# Designing a minibinder against a strand and helix of an Ipomoea protein

An exposed β-strand poses a mixed chemical problem. Its backbone offers hydrogen bonds, while the surrounding side chains may be oily in one place and charged in the next. On the macrophage migration inhibitory factor homolog from Ipomoea, such a strand lay beside a helix, and a 79-residue minibinder had to accommodate both.

Target sequence (possibly one domain of the protein): MPCLDISTNVNLEGVDVDSFFREATTAVANITGKPEKSVMVVLKGSATITLRGNKEPAALGEVLSIGSMNSEVKSDLISSISSILDNHFSIPRARFFLKVYDNSLATRLSRM

Starting binder: EKASFLITYKNEEERKKIVKKLNELSKDYSIVISKKNKTDIFVEAEPKNKAFSLESLFIEIDEKLGDLDAKIPIMFEIN

Co-folded model of the target and the binder:
């Protein structure tokens, strides 16, 4: 079950976030090759975030339960999610950090 | 651990400058550069040994590319 967890310092009060959830769910499903019904998206607004010494719009994301990833999946994740956040919340792409967890059996056995 | 970067460039001259600056890191980091599309390159980087870290890489990237108008979303891989 892929899970995208986003924290941002942008105030989302009164913002129509449903379009973000629809677009983010579709993007994660398409990129990971999973059904939309198996995707979880979490969005947390009004977090306290600084980046490079300031509180301008920024976001920190995590993607879990993806399985093995190749360069195409990785580049699609960062490209799509950063663009969606910028389009919906005006968060500059350069102020988005994404943590991606590789939970494949091979990686777990290697303990790398 | 690996770090991945999507770097947006304005023109071919800027792309060449970015690639040159990234290649200066190759003695300390394994650097793989690929073209994502007409305006973006995708970079994958990993420290070559324990003396170099992803934190050091982030600092060096920020310093080397801070002179350019490039935009960088950053991805960290947790293995």
């Amino acid at each position: 079950m892929p899970c995208l967890d986003i924290s941002t310092n942008v105030n989302l009060e009164g913002v129509d976030v449903d379009s973000f959830f629809r677009e983010a769910t579709t993007a994660v499903a398409n990129i990971t090759g999973k059904p939309e019904k198996s995707v979880m998206v979490v969005l947390k607004g009004s977090a306290t975030i600084t980046l490079r010494g300031n509180k301008e719009p920024a976001a920190l994301g995590e993607v879990l339960s993806i399985g093995s990833m190749n360069s195409e999946v990785k580049s699609d994740l960062i490209s799509s999610i950063s663009s969606i956040l910028d389009n919906h919340f005006s968060i500059p792409r350069a102020r988005f950090f994404l943590k991606v967890y590789d939970n494949s059996l091979a990686t777990r056995l290697s303990r790398m | 651990e690996k770090a991945s970067f999507l770097i947006t460039y304005k023109n071919e001259e800027e792309r060449k400058k970015i690639v040159k600056k990234l290649n200066e890191l190759s003695k300390d980091y394994s650097i793989v550069i690929s073209k994502k599309n007409k305006t973006d390159i995708f970079v994958e980087a990993e420290p070559k040994n324990k003396a170099f870290s992803l934190e050091s890489l982030f600092i060096e990237i920020d310093e080397k590319l801070g002179d350019l108008d490039a935009k960088i979303p950053i991805m960290f891989e947790i293995n």

All structures and binding outcomes here were predicted by computation, and none was measured in an experiment.

In the starting model, the binder's fourth strand paired with the target strand running from F96 to V100. Its other strands faced the target helix bearing S71, K74, S75, D76, I78 and S79, and its second helix reached target F97 and R52. Each variant was built on, and compared with, the best design so far, called the template. Below, target residues are labelled as such, and all others belong to the binder.

## The sheet and the target helix

The mutation E44->V replaced a glutamate on the third strand that hydrogen-bonded to target S71 and formed a salt bridge with target K74. It lowered the predicted affinity, and no reliable binding pose emerged. Valine can make neither interaction with its side chain, which probably explained the loss. The starting design remained the template.

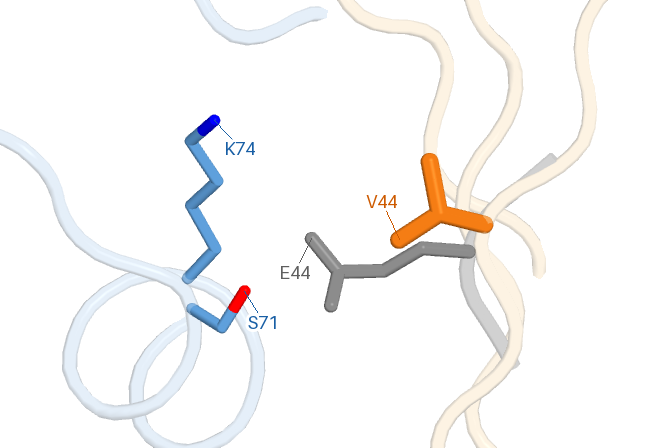
E44->V beside target S71 and K74, with the old side chain in gray, the new one in orange and target residues in blue, as in all the close-ups. In every panel, a dashed line is a polar contact in that particular model; the text goes by what most predictions agree on, which may be fewer bonds.

I72->F/P73->A altered the beginning of the fourth strand, where I72 grazed target R93 and A94, and P73 rested against target I78 and R93. With this pair included, the binder was predicted to outbind the template, and both mutations were kept. F72 made only glancing contacts, now including target R52. A73 retained target I78, which F42 also reached. Removing proline may have let the strand settle, although the two mutations were not separated.

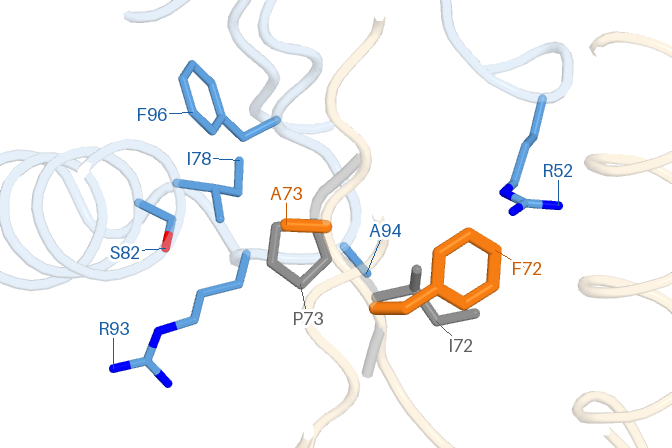
I72->F/P73->A among target R52, I78, R93 and A94.

M75->F/E77->K changed a methionine nestled among target K74, I78, L98 and V100, and a glutamate paired with target K74. Relative to the template, the modelled interaction became far weaker, with no dependable pose, and the variant was dropped. A rigid ring may have fitted poorly where a flexible chain had lain, and the new lysine may have repelled target K74.

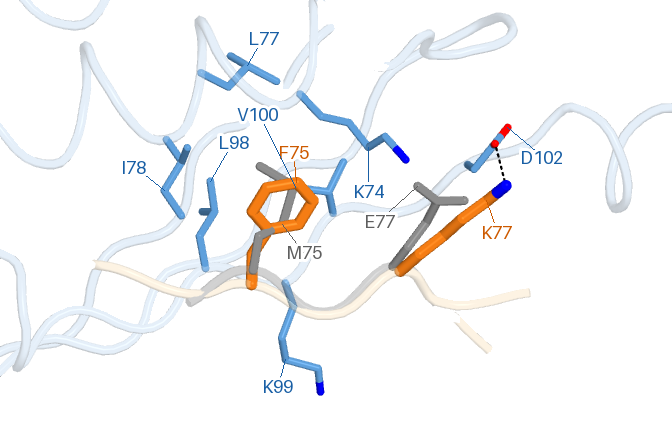
M75->F/E77->K with target K74, I78, L98, V100 and D102.

S4->D/E77->D placed an acid on the first strand, where serine had no lasting target contact, and shortened the glutamate that bridged to target K74. Predicted binding showed a loss relative to the template, which stayed in place. The model could not position the binder with confidence. Aspartate at 77 might have fallen short of the lysine, but this variant alone could not apportion the blame.

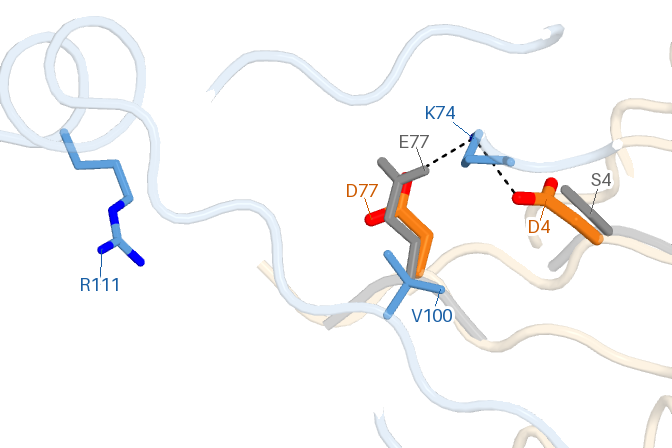
S4->D/E77->D near target K74, V100 and R111.

S4->D was then made alone, replacing the same unengaged serine. The prediction classed it as affinity-enhancing, and it joined the template. D4 formed a salt bridge with target K74, while E77 no longer lay close to the like charge of target D102. The added acid plausibly complemented the lysine, and the result pointed to E77->D as the liability in the preceding pair.

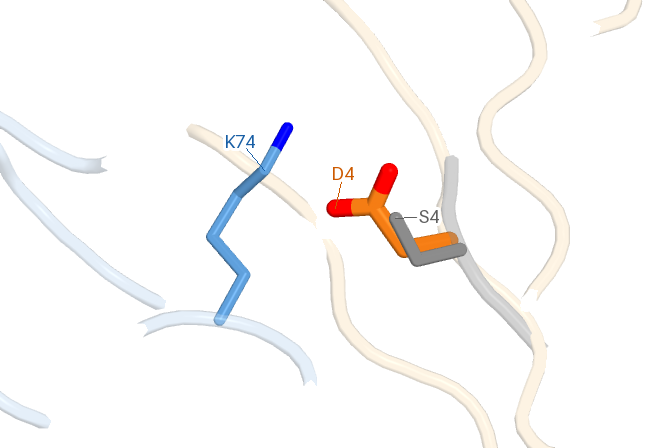
S4->D beside target K74.

## The paired strands and their flanks

F76->M/E77->Q removed a ring that lay against target F97 and neutralized the acid bridging to target K74. The computed strength of binding shrank, so neither mutation was kept. M76 preserved the backbone hydrogen bonds to target L98 and V100 but lost the contact with target F97. Q77 hydrogen-bonded to target K74 and D102, and F42 shifted from target I78 toward target S71. Intact strand pairing apparently could not make up for the lost packing and charge attraction.

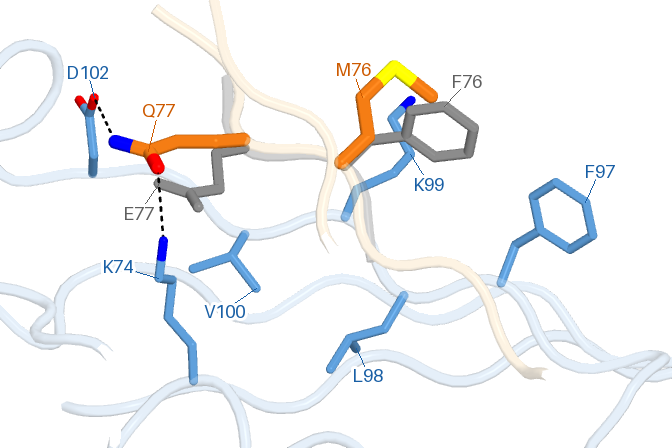
F76->M/E77->Q with target K74, F97, L98, V100 and D102.

K36->R/F76->H changed a second-strand lysine, which hydrogen-bonded to target S75 and paired with target D76, along with the ring beside target F97. This sharply lowered the predicted affinity and left the pose uncertain. The template stood. Histidine may have been too polar a partner for target F97, or arginine may have kept the charge but presented it in an unsuitable shape.

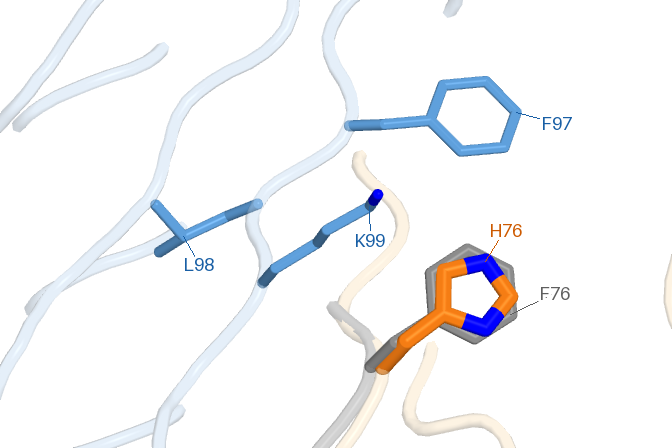
F76->H, from the K36->R/F76->H variant, beside target F97, L98 and K99.

L6->S/D40->K replaced a leucine that leaned on target I78 and S79, and an aspartate then paired with target R93. A binder carrying both was expected to fall far below the template, and they were discarded. Although no trustworthy pose was available, the chemistry suggested two costs: serine offered little nonpolar surface, and lysine brought a positive charge toward an arginine.

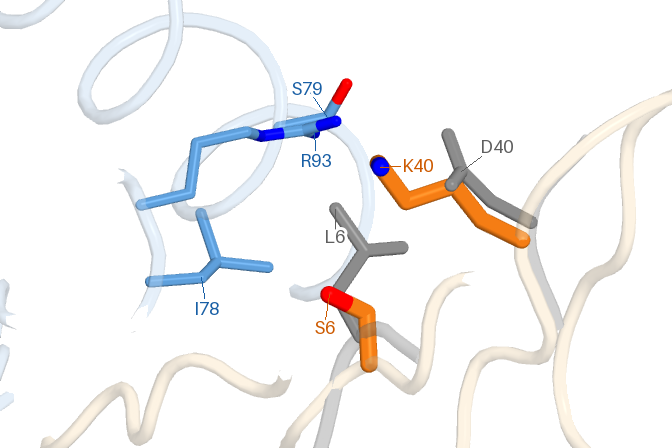
L6->S/D40->K, laid onto the earlier design's pose, with target I78, S79 and R93.

F42->Q/F58->W changed two phenylalanines. F42 covered target K74, S75 and I78, while F58, on the second helix, touched target F97. The predicted interaction was much weaker than the template's, with no well-defined complex, and the pair was set aside. Glutamine may have stripped nonpolar cover from the target helix, or tryptophan may have crowded the space beside the target strand.

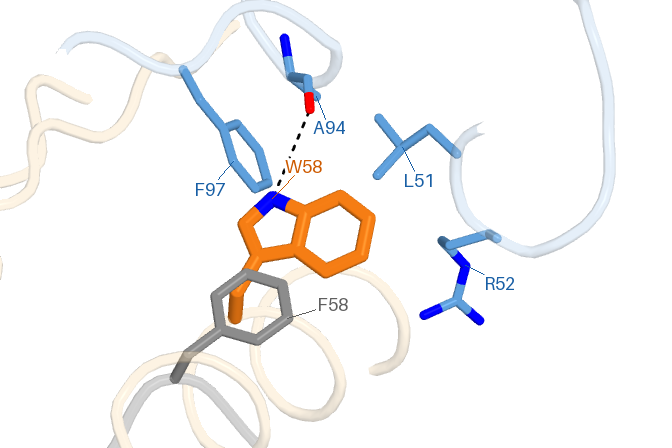
F58->W, from the F42->Q/F58->W variant, among target L51, R52, A94 and F97.

D4->K/E44->D altered two acids that bridged to target K74, with E44 also bonding to target S71. The calculation returned a large loss in binding and no convincing pose, leaving the template unchanged. Reversing one charge and shortening the other side chain probably disrupted the acidic cluster around the target lysine.

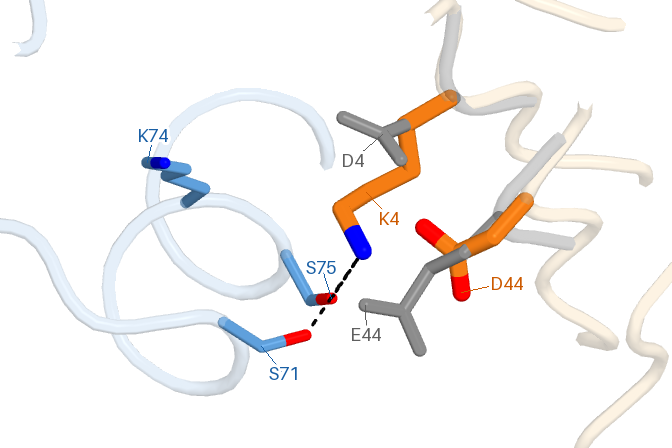
D4->K/E44->D near target S71, K74 and S75.

D4->P/D40->E/F42->M/I74->T touched the salt bridges to target K74 and R93, the ring over the target helix, and an isoleucine that contacted target F97 and bonded through its backbone to target L98. The set was predicted to be strongly affinity-reducing and was not retained. With no secure pose, the cause stayed open, though proline both removed a charge and risked distorting the first strand.

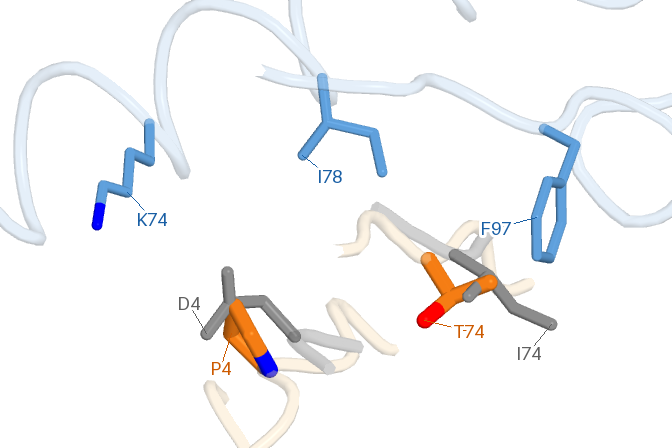
D4->P/I74->T, two of this variant's mutations, with target K74, I78 and F97.

## The second helix, fourth strand and neighbouring sheet

G66->K/K71->E replaced a helical glycine with no persistent target contact and a lysine that only brushed target A94. The predicted strength of binding grew, and both mutations entered the template. The contacts were essentially unchanged and did not explain the gain. Lysine might have steadied the helix better than glycine, or glutamate might have suited the neighbourhood of target R93.

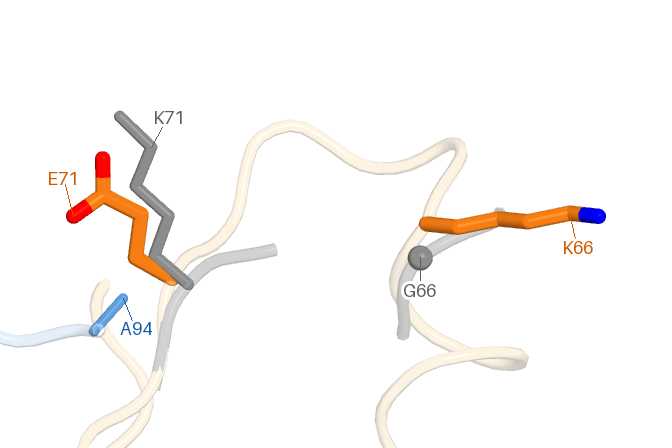
G66->K/K71->E with target A94.

F58->H/I61->V/F72->V/M75->Q changed the helical ring against target F97, an isoleucine with no regular target contact, the ring skimming target R52, R93 and A94, and the methionine between the target's helix and strand. Predicted affinity stayed about the same, and the template was retained. H58 still touched target F97 and hydrogen-bonded to target R52. Q75 lay against target I78, L98 and V100 and bonded to the backbone of target K74 and I78. V61 and V72 contributed little contact. E71 engaged target R93 and A94, but D4 lost its salt bridge, so gains and losses may have cancelled.

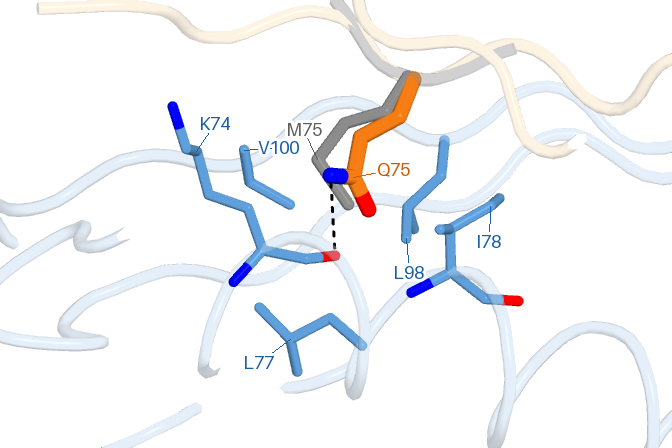
M75->Q, one of this variant's mutations, among target K74, I78, L98 and V100.

K36->E/F58->M/F72->W/I74->H reversed the lysine that engaged target S75 and D76, replaced F58 and I74 beside target F97, and enlarged the lightly engaged ring at 72. With these included, the binder was predicted to underperform the template, and none was kept. M58 and H74 still contacted target F97, and W72 gained a backbone hydrogen bond to target A94. However, E36 lost its hold on the target and D4 its salt bridge. K35 took over target D76 and S34 bonded to target S71, suggesting a shifted sheet that compensated incompletely.

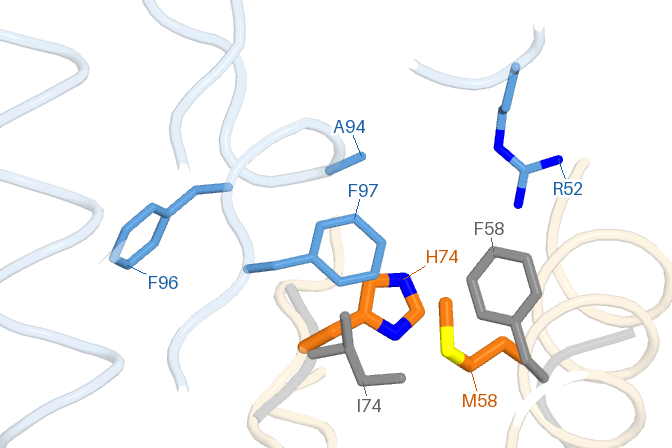
F58->M/I74->H, two of this variant's mutations, near target R52, A94, F96 and F97.

I74->V/I78->V trimmed two fourth-strand isoleucines, which touched target F97 and Y101, respectively. The modelled interaction became stronger, and the variant became the template. Both valines retained those contacts and the backbone pairing, while E44 now also lay against target K74. A subtle reseating of the sheet was possible, but the contacts offered no clear explanation.

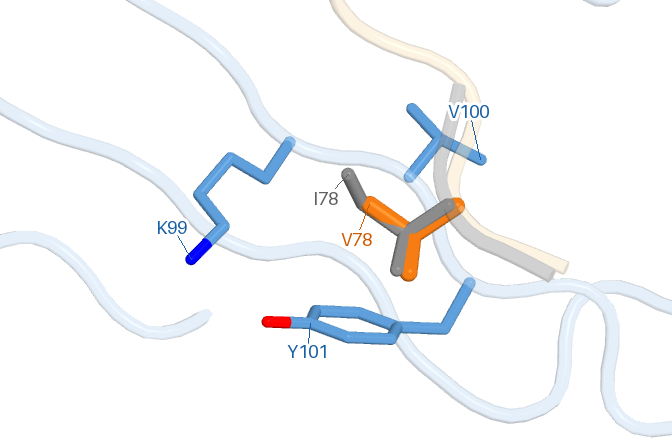
I78->V, from the I74->V/I78->V variant, beside target K99, V100 and Y101.

F72->V/V74->R/F76->L/V78->I changed alternating positions along the fourth strand. F72 had skirted target R52, R93 and A94, V74 and F76 had met target F97, and V78 had touched target Y101. Predicted binding showed a gain over the template, and all four were carried forward. V72 remained peripheral. R74 contacted target F97 and hydrogen-bonded to the backbone of target A94, despite approaching the like charge of target R52. L76 also contacted target F97, so a ring was not required there. I78 added target K99, and E71 bonded to the backbone of target R93. These additions to an intact strand pairing may together have produced the gain.

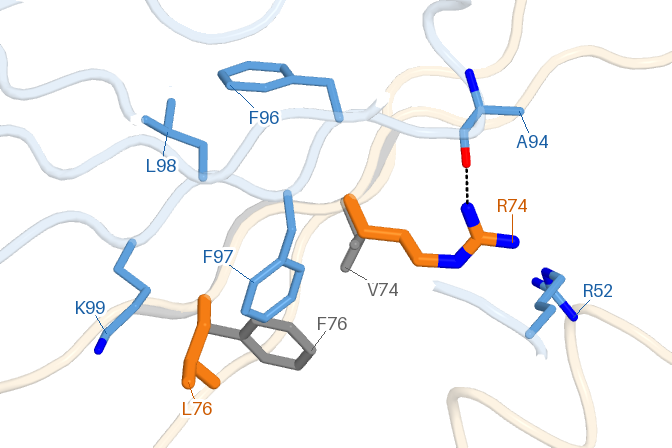
V74->R/F76->L, two of this variant's mutations, with target R52, A94, F97 and L98.

T8->S/E44->I changed a threonine at the fringe of target R93 and the glutamate that engaged target S71 and K74. The prediction marked the pair as strongly affinity-reducing, with no credible pose, and the template was kept. Given the earlier result for E44->V, losing the glutamate was the likelier cause, although T8->S was never tested alone.

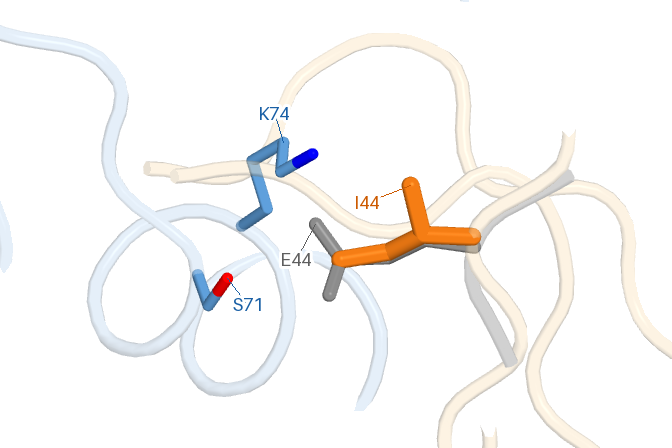
E44->I, from the T8->S/E44->I variant, laid onto the earlier design's pose beside target S71 and K74.

## The interface as a whole

The best design carried S4->D/G66->K/K71->E/I72->V/P73->A/I74->R/F76->L. It was predicted to bind far better than the starting design, with a confidently modelled interface.

Final binder: EKADFLITYKNEEERKKIVKKLNELSKDYSIVISKKNKTDIFVEAEPKNKAFSLESLFIEIDEKLKDLDAEVARMLEIN

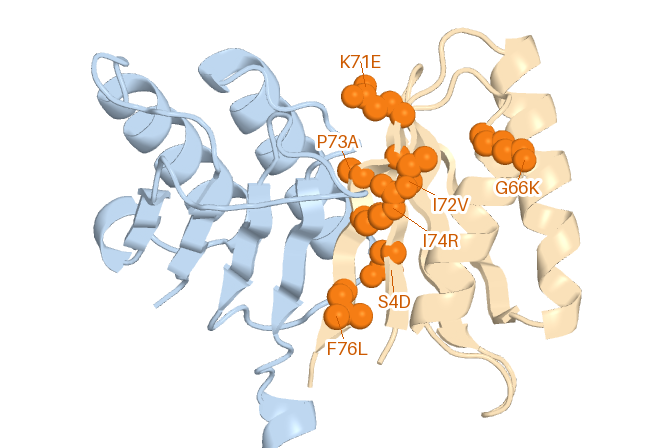
The final complex, with the target in pale blue, the binder in pale orange and the side chains that differ from the start as orange spheres.

The predictions favored a binder whose positions 74, 76 and 78 paired through the backbone with target L98, V100 and D102. Their side chains supplied packing: valine or arginine at 74 and leucine or phenylalanine at 76 against target F97, and isoleucine or valine at 78 against target Y101. A flexible chain such as methionine suited position 75. L6, F42 and A73 covered the target helix around its I78, while F58 added contact with target F97.

Around this core, the predictions favored acids facing target K74, with aspartate at 4 and full-length glutamates at 44 and 77. Binder K36 complemented target D76, and binder D62 complemented target R52. Variants that removed, shortened or reversed the acids around target K74 fared worse in the models, as did those with added bulk at 58 or 75, or polar replacements at 6, 42 or 76. Most of these warnings came from combined mutations. The clearest individual lessons from the predictions were to keep the glutamate at 44 and to supply an aspartate at 4.